User: These are the sequences I'm starting from.
Target, dihydrodipicolinate reductase from Paracoccaceae, possibly a single domain of it: MKSAAIAILLLIGASGAASAQEVWNRLKGLDLNNGLVAQRLRFDDGATQSFGEDGSTRYAGDTSRRGHWKVAEDKLCAAWPPTVDWACYRVHRSGDGKRLRFTAEDGSETFATYMSR
Starting antibody Fv, heavy-chain then light-chain: VH: QVQLPESGPRLVKPSETLSLTCSVSGESITSGDYEWTWIRQHPGKGLEWIGNILYDGLAIYSPSLKTRLTISIDTSKNQFYLRLNSATAADTAVYYCARSLIVGINGPFFDAGLGVWGQGTTVTVSS VL: DIVMTQSPLSLPVTPGEPASISCRSSQSLVDPYGKSWLDWYLQKPGQSPQLLIYLASNRASGVPDRFSGSGSGTYFTLKISRVEAEDVGVYYCMQNLQYPDTFGQGTKVEIK

In silico complex, binder last:
Amino acid sequence: MKSAAIAILLLIGASGAASAQEVWNRLKGLDLNNGLVAQRLRFDDGATQSFGEDGSTRYAGDTSRRGHWKVAEDKLCAAWPPTVDWACYRVHRSGDGKRLRFTAEDGSETFATYMSR
Amino acid sequence: QVQLPESGPRLVKPSETLSLTCSVSGESITSGDYEWTWIRQHPGKGLEWIGNILYDGLAIYSPSLKTRLTISIDTSKNQFYLRLNSATAADTAVYYCARSLIVGINGPFFDAGLGVWGQGTTVTVSS
Amino acid sequence: DIVMTQSPLSLPVTPGEPASISCRSSQSLVDPYGKSWLDWYLQKPGQSPQLLIYLASNRASGVPDRFSGSGSGTYFTLKISRVEAEDVGVYYCMQNLQYPDTFGQGTKVEIK
């Protein structure tokens, strides 16, 4: 139950592939933090997520969750209680700056688009 | 001081929409760190969390009400709203708006939790 | 949904004496930083609820030091070291770790 809940919240957003012409730039450290803070994202499956400056995050989808986020070792790490373990992702931004790709440790990918406020 | 008066019709007919407004005064609703929250209390009963909204419009709903519920926010008016469609007698309650602070890793510099409440407004769903 | 169970549901008290209310959650309320996301609220007669304790043990601003919270994980206690007449009302625990936020049934504290 616990492992599946973590995977559902972050890894199942949506799948897609970058086009052969699309450039993806790795976000690290402060650039990663600044690329998420105070932003709302829409995943390809329609779920949304917001990232608070205080390290809080909220996910609204089929199951909605409060979670915690941080940037550690140039990755986005999130924890979704009741699970206390952190799951970490490499994050890339598309060349046009409109989309994000999240790559889990197992190589699975999830895609989101920045939303206007 | 921050105040959260609720307003709206006190009597709603069955099948109609229950609509309430929470007016925020004493601070900007756009602070970014709060969940703007609706809570209700049925006659003689305890408290029930209904849902909340962030200043950016992200709304979270109680699963039991999700199919009938819309929470929205208007930052230019410093207000947030509750709409509950297809009202029944089971929706009769005192409705509160409240401000919740959910503390991150920096610890509590301010009171976390539902630290500010409106005075409550009674809504009766009846023929 | 996380179920919150309070005990007792009714608590008659004599002013000057201590009182204790317990709250149990159906799941752990611990976050990755070791904090338990359990609040206590008091609703005095005719009033809106007011926050007493947040994150299991932190007293909210303006709350007298006779109120204290303790516990972690799934079992929590609110204590009033010396009950005063103004402390009557219904006390609720609440978890805000996991949506939907859920309250206990309430403990009615009243003067004997």
What does the binding site look like?

Expert: It is rich in positive charge. Strands of the target present Arg40, Arg58, Arg65 and Arg66, with His68 nearby. One loop carries the acids Glu53 and Asp54, and another forms a greasy patch from Pro81, Pro82, Val84 and Trp86. In the starting model the heavy-chain covers Arg40, Asp54, Arg58 and Ala60, the light-chain covers His68 and the greasy patch, and both reach Arg66. Every structure here is computed, and so is every verdict: they rest on predicted interface quality, not on measured affinity. Residues are numbered sequentially along each chain.

User: Trial 1 changes two residues in the third light-chain loop, Tyr99Phe + Asp101Leu. What happens?

Expert: The predicted effect is strongly negative, so the template stays as it is. Tyr99 lies against the target's Ser64, Arg65 and Arg66 and hydrogen-bonds to Arg66, while Asp101 forms a salt bridge with the same arginine. Phe and Leu can do neither polar job, which probably hurts beside so much positive charge. The trial can't say which loss matters more.

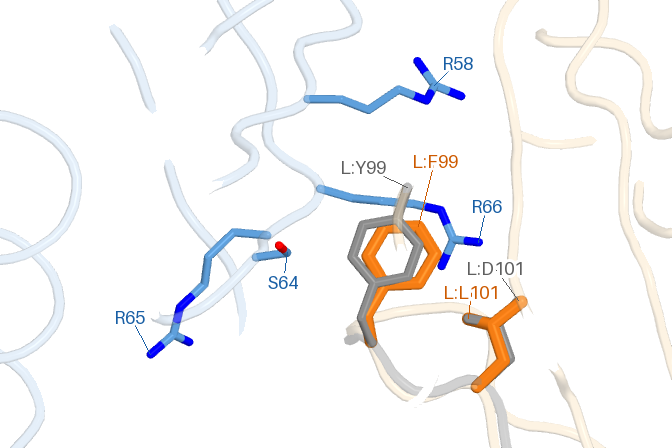
Light-chain Tyr99Phe and Asp101Leu near the target's Arg58, Ser64, Arg65 and Arg66, laid onto the earlier pose, with old side chains gray, new ones orange and target residues blue. Each close-up shows one of several predicted models, with close polar atoms joined by dashes; the discussion ignores those that don't recur across predictions.

User: Trial 2 makes four mutations: heavy-chain Tyr55His + Asp56Pro, in the second loop, and light-chain Asp31Tyr + Tyr33Ile, in the first. And the result?

Expert: Negative, by a plain margin, and the template is kept. Asp56 pairs with the target's Arg40 through its charge and its backbone, and also hydrogen-bonds to Ser50. Light-chain Asp31 rests on His68, and Tyr33 on His68 and Trp86. Tyr55 has only slight contact. Pro56 has no charge to offer Arg40, a likely part of the problem, but four changes at once leave the blame shared.

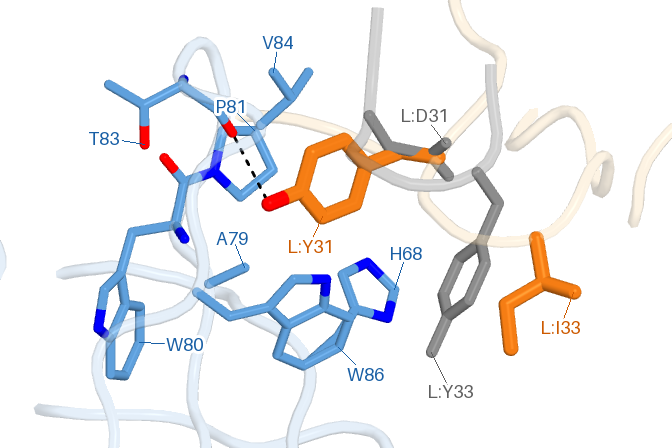
Light-chain Asp31Tyr and Tyr33Ile near the target's His68, Pro81, Val84 and Trp86.

User: Trial 3 also makes four: heavy-chain Glu35Ser + Leu54Tyr and light-chain Pro32Asn + Leu97Phe. How does it fare?

Expert: A strongly negative effect is predicted, and nothing is carried forward. Heavy-chain Glu35 makes salt bridges with the target's Arg58 and Arg66, and Leu54 sits against Arg58. Light-chain Pro32 nestles among His68, Ala79, Val84 and Trp86, with Leu97 on Pro81. Ser35 gives up a negative charge between two arginines, and Asn32 puts a polar group on a greasy patch. Either could contribute, but the trial doesn't separate them.

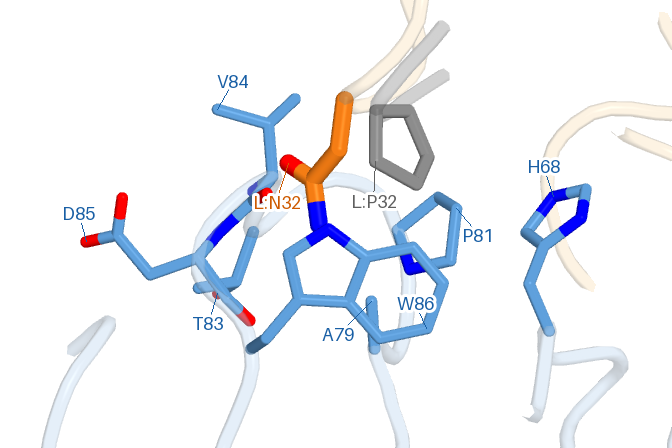
Light-chain Pro32Asn near the target's His68, Ala79, Val84 and Trp86, laid onto the earlier pose.

User: Trial 4 is a single mutation, light-chain Tyr99Glu. Would an acid suit those arginines?

Expert: Not by this prediction: the effect is strongly negative, and Tyr99 stays. The tyrosine gives both a broad ring against Ser64, Arg65 and Arg66 and a hydrogen bond to Arg66. Glu brings a suitable charge but no ring, so charge alone seems a poor substitute here. The variant's own contacts can't be read, because the model no longer places it with confidence.

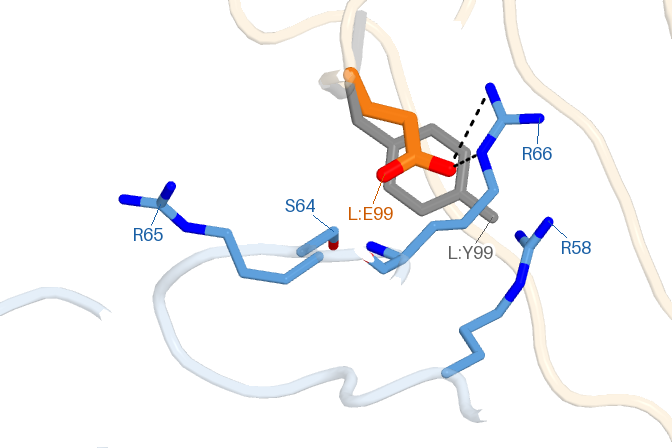
Light-chain Tyr99Glu near the target's Arg58, Ser64, Arg65 and Arg66.

User: Trial 5 is heavy-chain Gly104Ser, in the long third loop. Gly104 only grazes the target's Asp54. Does Ser change anything?

Expert: Yes, the predicted effect is positive, and Ser104 joins the template. The contacts don't explain it well. Ser104 itself has no steady contact with the target. Elsewhere, heavy-chain Asp56 now lies along Arg40 and Phe109 meets Asp54, but Ile102 leaves Arg66, Ile105 loses its backbone bond to Asp54, and light-chain Tyr99 loses its hydrogen bond to Arg66. Asp111 also comes near Asp54, a pairing of like charges.

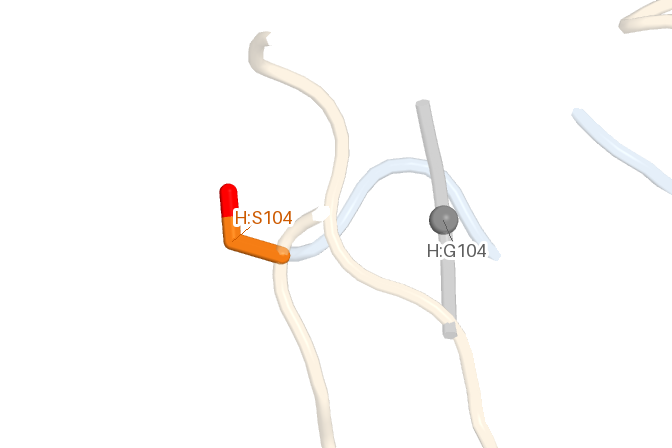
Heavy-chain Gly104Ser, with the old binder laid onto the new pose and no target residue close enough to be drawn.

User: On that new template, trial 6 pairs two light-chain mutations, Asp31Glu + Tyr99Leu. What is the verdict?

Expert: Strongly negative in the predictions, so both are dropped. Asp31 touches His68, and Glu keeps its charge. Tyr99 now spans Arg58, Ser64, Arg65 and Arg66. Leu is greasy but has neither the flat ring nor the hydroxyl, which may be why it fails to stand in, though the pairing leaves some doubt.

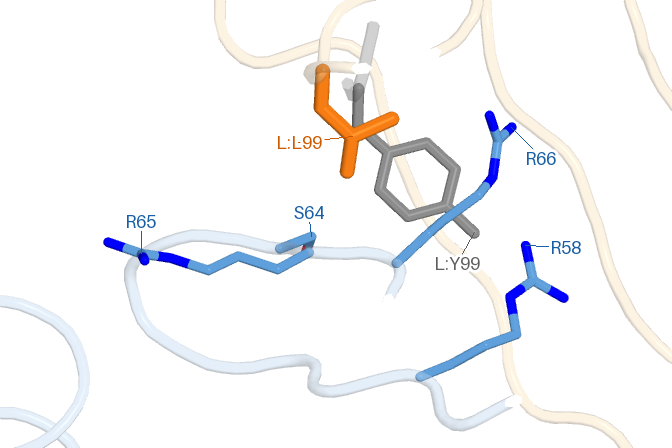
Light-chain Tyr99Leu near the target's Arg58, Ser64, Arg65 and Arg66.

User: Trial 7 combines heavy-chain Asp33Glu + Gly57Lys + Leu58Tyr with light-chain Asn96Arg. How does that go?

Expert: The predicted effect is negative again, and large; the template is unchanged. Asp33 hydrogen-bonds to the backbone of the target's Glu53, Gly57 and light-chain Asn96 use their own backbones to bond Arg40 and Arg66, and Leu58 fills a surface running from Arg40 to Ala60. Lys57 and Arg96 add positive charge next to arginines, so repulsion is a reasonable suspicion. No single mutation can be singled out.

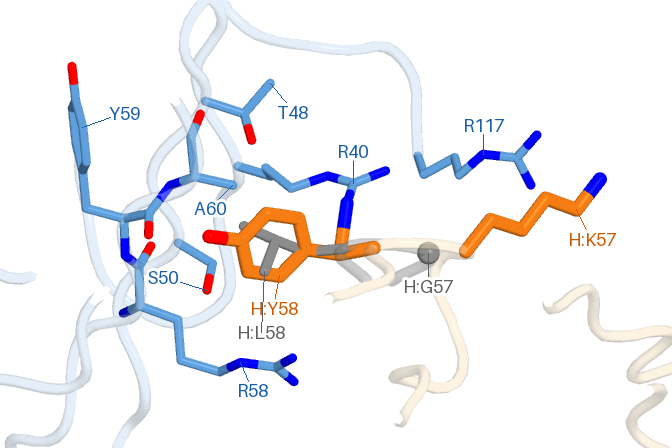
Heavy-chain Leu58Tyr and Gly57Lys near the target's Arg40, Ser50, Arg58 and Ala60.

User: Trial 8 isolates heavy-chain Asp56Asn, nearly the same shape without the charge. Is that tolerated?

Expert: No, a strongly negative effect is predicted, and Asp56 remains. It lies along the target's Arg40, bonds to it through the backbone, and hydrogen-bonds to Ser50. Asn removes a negative charge beside Arg40, but with no reliable placement for the variant, the contacts don't show whether that is the cause.

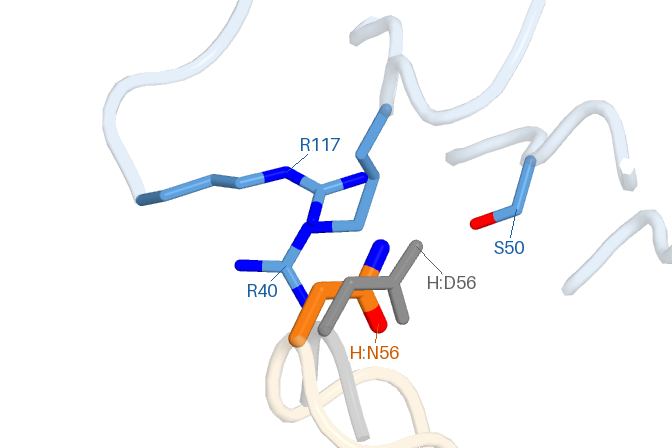
Heavy-chain Asp56Asn near the target's Arg40 and Ser50, laid onto the earlier pose.

User: Trial 9 is heavy-chain Leu58Phe alone. Does a larger greasy side chain help?

Expert: On this template the predicted effect is strongly negative, so Leu58 stays. Leu58 touches the target's Arg40, Thr48, Gln49, Ser50, Arg58 and Ala60; Phe58 keeps only Arg58 and Ala60. Neighboring Asp56 loses its bonds to Arg40 and Ser50, and Lys66 loses one to Gly61. The bulkier ring seems to disturb the loop, and light-chain Tyr99's regained bond to Arg66 doesn't make up for it.

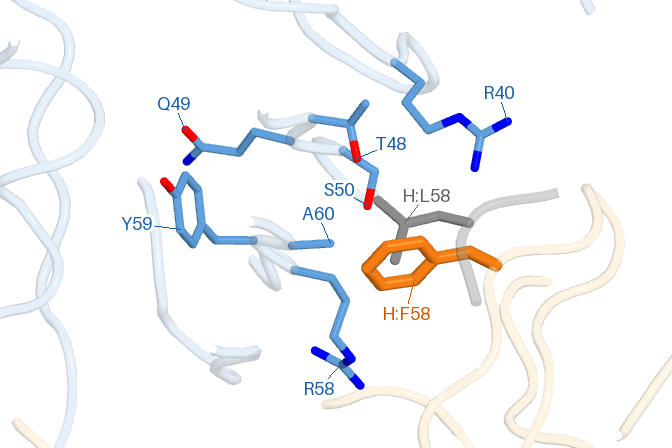
Heavy-chain Leu58Phe near the target's Arg40, Gln49, Arg58 and Ala60.

User: Trial 10 puts heavy-chain Asp56Asn + Leu58Phe together with light-chain Pro32Ile + Gln98Tyr. What then?

Expert: Now the predicted effect is strongly positive, and all four enter the template. Asn56 keeps its contacts with the target's Arg40 and Ser50 and adds a hydrogen bond to the backbone of Ala38. Phe58 covers everything Leu58 did, plus Tyr59. Ile32 and Tyr98 both reach Pro81, widening the greasy contact, which probably helps. Since Asn56 and Phe58 each look harmful alone, the gain belongs to the combination. It comes despite lost bonds from Gly57 and Lys66.

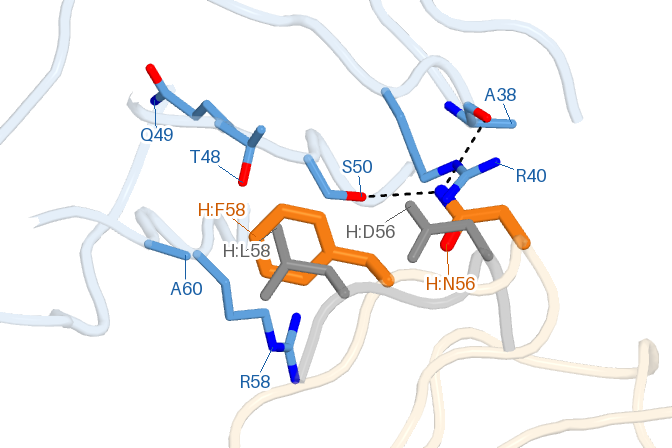
Heavy-chain Leu58Phe and Asp56Asn near the target's Ala38, Arg40, Ser50 and Arg58.

User: Trial 11 joins heavy-chain Gly32Ser + light-chain Trp37Gln. Neither residue touches the target much, so does it matter?

Expert: It does: the prediction is strongly negative, and the template holds. Gly32 has no steady contact, and Trp37 only brushes the target's Arg66 and His68. Gln is smaller and lacks the aromatic ring, so Trp37 may matter more for supporting the binder's own loops than for direct contact. The pairing keeps that uncertain.

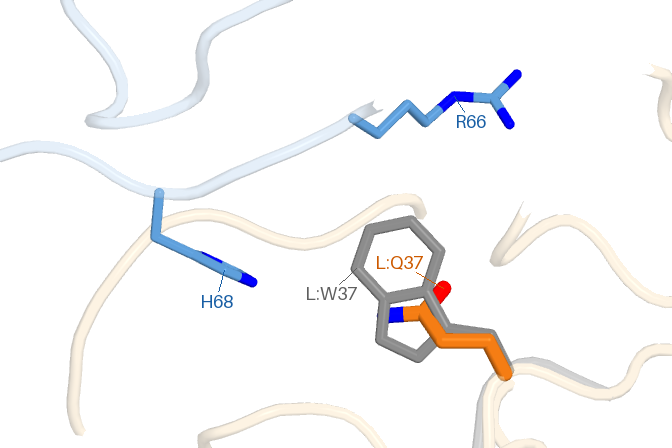
Light-chain Trp37Gln near the target's Arg66 and His68, laid onto the earlier pose.

User: Trial 12 keeps light-chain Trp37Gln but pairs it with heavy-chain Ile102Phe. Any different?

Expert: The predicted effect is just as clearly negative, and neither mutation is kept. Ile102 makes only light contact with the target's Asp54, so little is lost there directly. Losing the bulky Trp37 is again a plausible cause, but this trial alone can't clear Phe102.

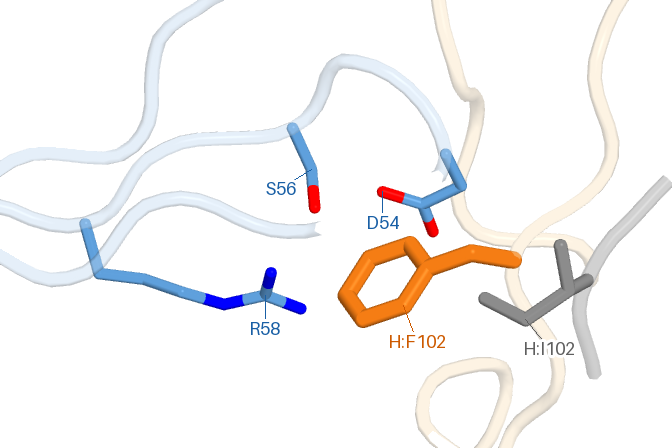
Heavy-chain Ile102Phe near the target's Asp54, Ser56 and Arg58, laid onto the earlier pose.

User: Trial 13 tests heavy-chain Ile102Phe by itself. Where does that land?

Expert: The predicted effect is neutral, so the template doesn't change. Phe102 settles against the target's Asp54 and Phe110 gains His68, but Asp33 loses its contacts with Asp54 and light-chain Ile32 leaves Pro81. Gains and losses seem to cancel. Phe102 alone is therefore tolerated, which points to Trp37Gln, or its pairing with Phe102, as the trouble in trial 12.

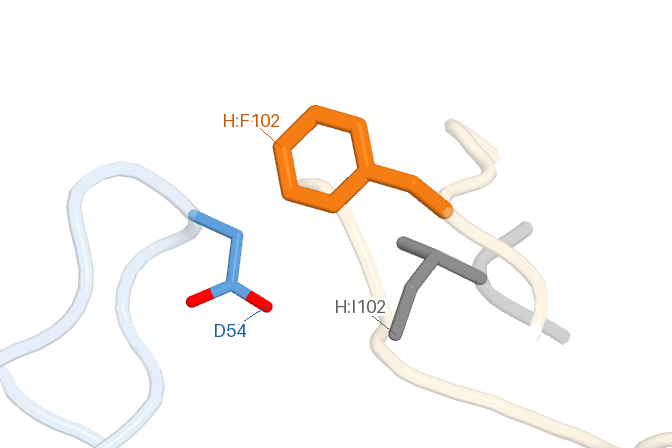
Heavy-chain Ile102Phe near the target's Asp54.

User: Trial 14 combines heavy-chain Phe109Gly + light-chain Trp37Gln. What do the predictions say?

Expert: Strongly negative, and both are discarded. Phe109 rests on the target's Asp54; Gly109 has no side chain to do so, and Gln37 has no steady contact either. The whole pose shifts, and light-chain Tyr98 comes off Pro81. Removing two large rings probably costs the binder its shape, though their shares can't be divided.

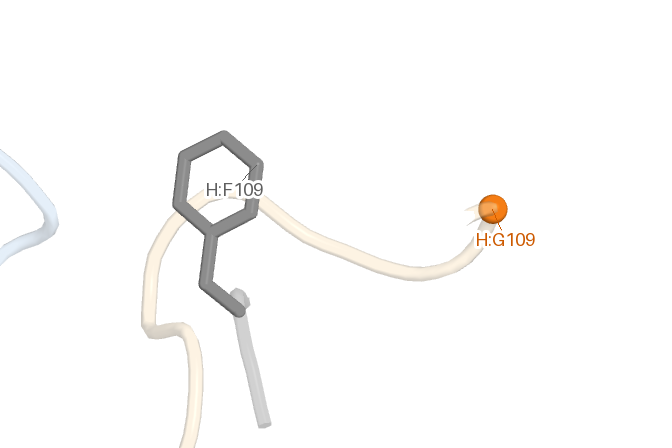
Heavy-chain Phe109Gly, with the old binder laid onto the new pose and no target residue close enough to be drawn.

User: Trial 15 returns to heavy-chain Ile102Phe, now with Leu114Met in the same loop. Does the partner matter?

Expert: Apparently so: the predicted effect is positive, and both mutations join the template. Phe102 now lies across the target's Ser56, Arg66 and His68, and Ser104 hydrogen-bonds to the backbone of Asp54, although Phe109 leaves Asp54. Met114 touches nothing on the target. As Phe102 alone was neutral, Met114 may help the loop settle, but the contacts don't prove it.

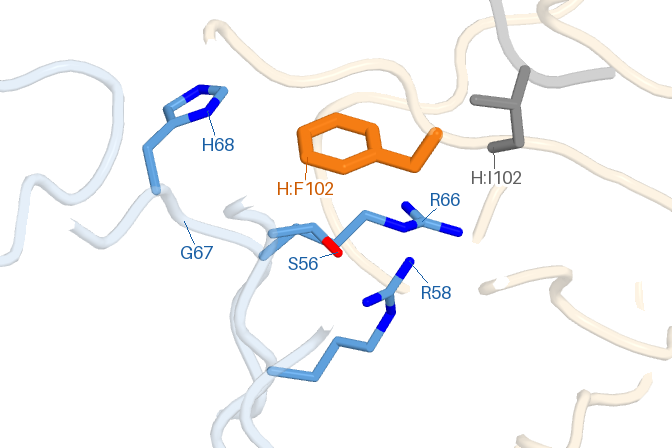
Heavy-chain Ile102Phe near the target's Ser56, Arg66 and His68, with the old binder laid onto the new pose.

User: Trial 16 tries heavy-chain Glu35Asp + light-chain Tyr33Arg. How does it turn out?

Expert: The predicted effect is strongly negative, and the template stands. Glu35 bridges the target's Arg58 and Arg66, and Asp, though still acidic, is shorter and may not reach both. Tyr33 lies on His68 and Trp86, where Arg swaps an aromatic ring for a positive charge. Either change could be responsible.

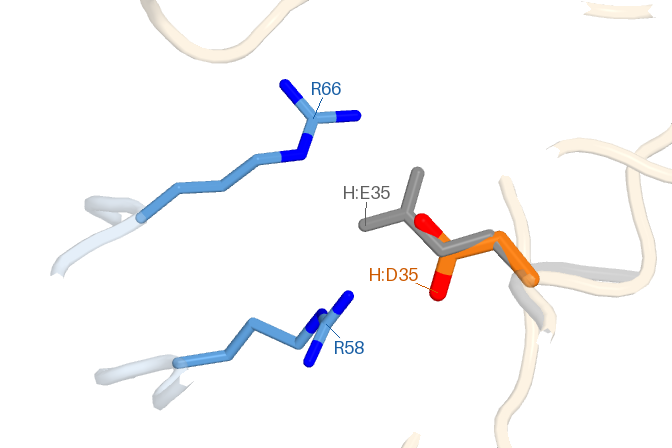
Heavy-chain Glu35Asp near the target's Arg58 and Arg66, laid onto the earlier pose.

User: So which design is best overall, and what does this target want from a binder?

Expert: The best is the one from trial 15, predicted to be far better than the start. It carries heavy-chain Asp56Asn, Leu58Phe, Ile102Phe, Gly104Ser and Leu114Met, and light-chain Pro32Ile and Gln98Tyr.
Final design, heavy-chain then light-chain: VH: QVQLPESGPRLVKPSETLSLTCSVSGESITSGDYEWTWIRQHPGKGLEWIGNILYNGFAIYSPSLKTRLTISIDTSKNQFYLRLNSATAADTAVYYCARSLFVSINGPFFDAGMGVWGQGTTVTVSS VL: DIVMTQSPLSLPVTPGEPASISCRSSQSLVDIYGKSWLDWYLQKPGQSPQLLIYLASNRASGVPDRFSGSGSGTYFTLKISRVEAEDVGVYYCMQNLYYPDTFGQGTKVEIK

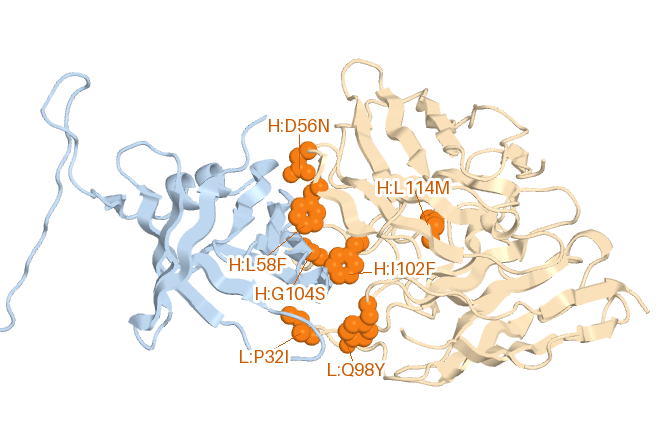
The whole final complex, with the target pale blue, the binder pale orange and the side chains that differ from the start as orange spheres.

User: And the lessons?

Expert: The predictions favor answering the target's arginines with acids and aromatic rings. Light-chain Tyr99 is the clearest case: Phe, Glu and Leu all fare badly there, Glu even on its own, so the position seems to want a ring and a polar group together. Heavy-chain Glu35, between Arg58 and Arg66, should probably stay Glu, since Ser and Asp both appear only in losing groups. Light-chain Asp101 likely deserves the same care, on thinner evidence.

Around His68, Pro81 and Trp86, the predictions favor greasy or aromatic side chains: Ile32, Tyr33 and Tyr98 on the light-chain. Trp37 is best left alone, as Gln fails there in every pairing tried.

On the heavy-chain, positions 56 and 58 need to be considered together. Asn56 and Phe58 each look harmful alone, yet both belong to the group that gives a large gain. In the third loop, Ser104 helps by itself, while Phe102 pays off only alongside Met114.

What to avoid, with some doubt because the mutations came in groups, is extra positive charge near the arginines, polar groups on the greasy patch, and the loss of large rings that hold the loops. Whether any of these designs truly binds remains unknown.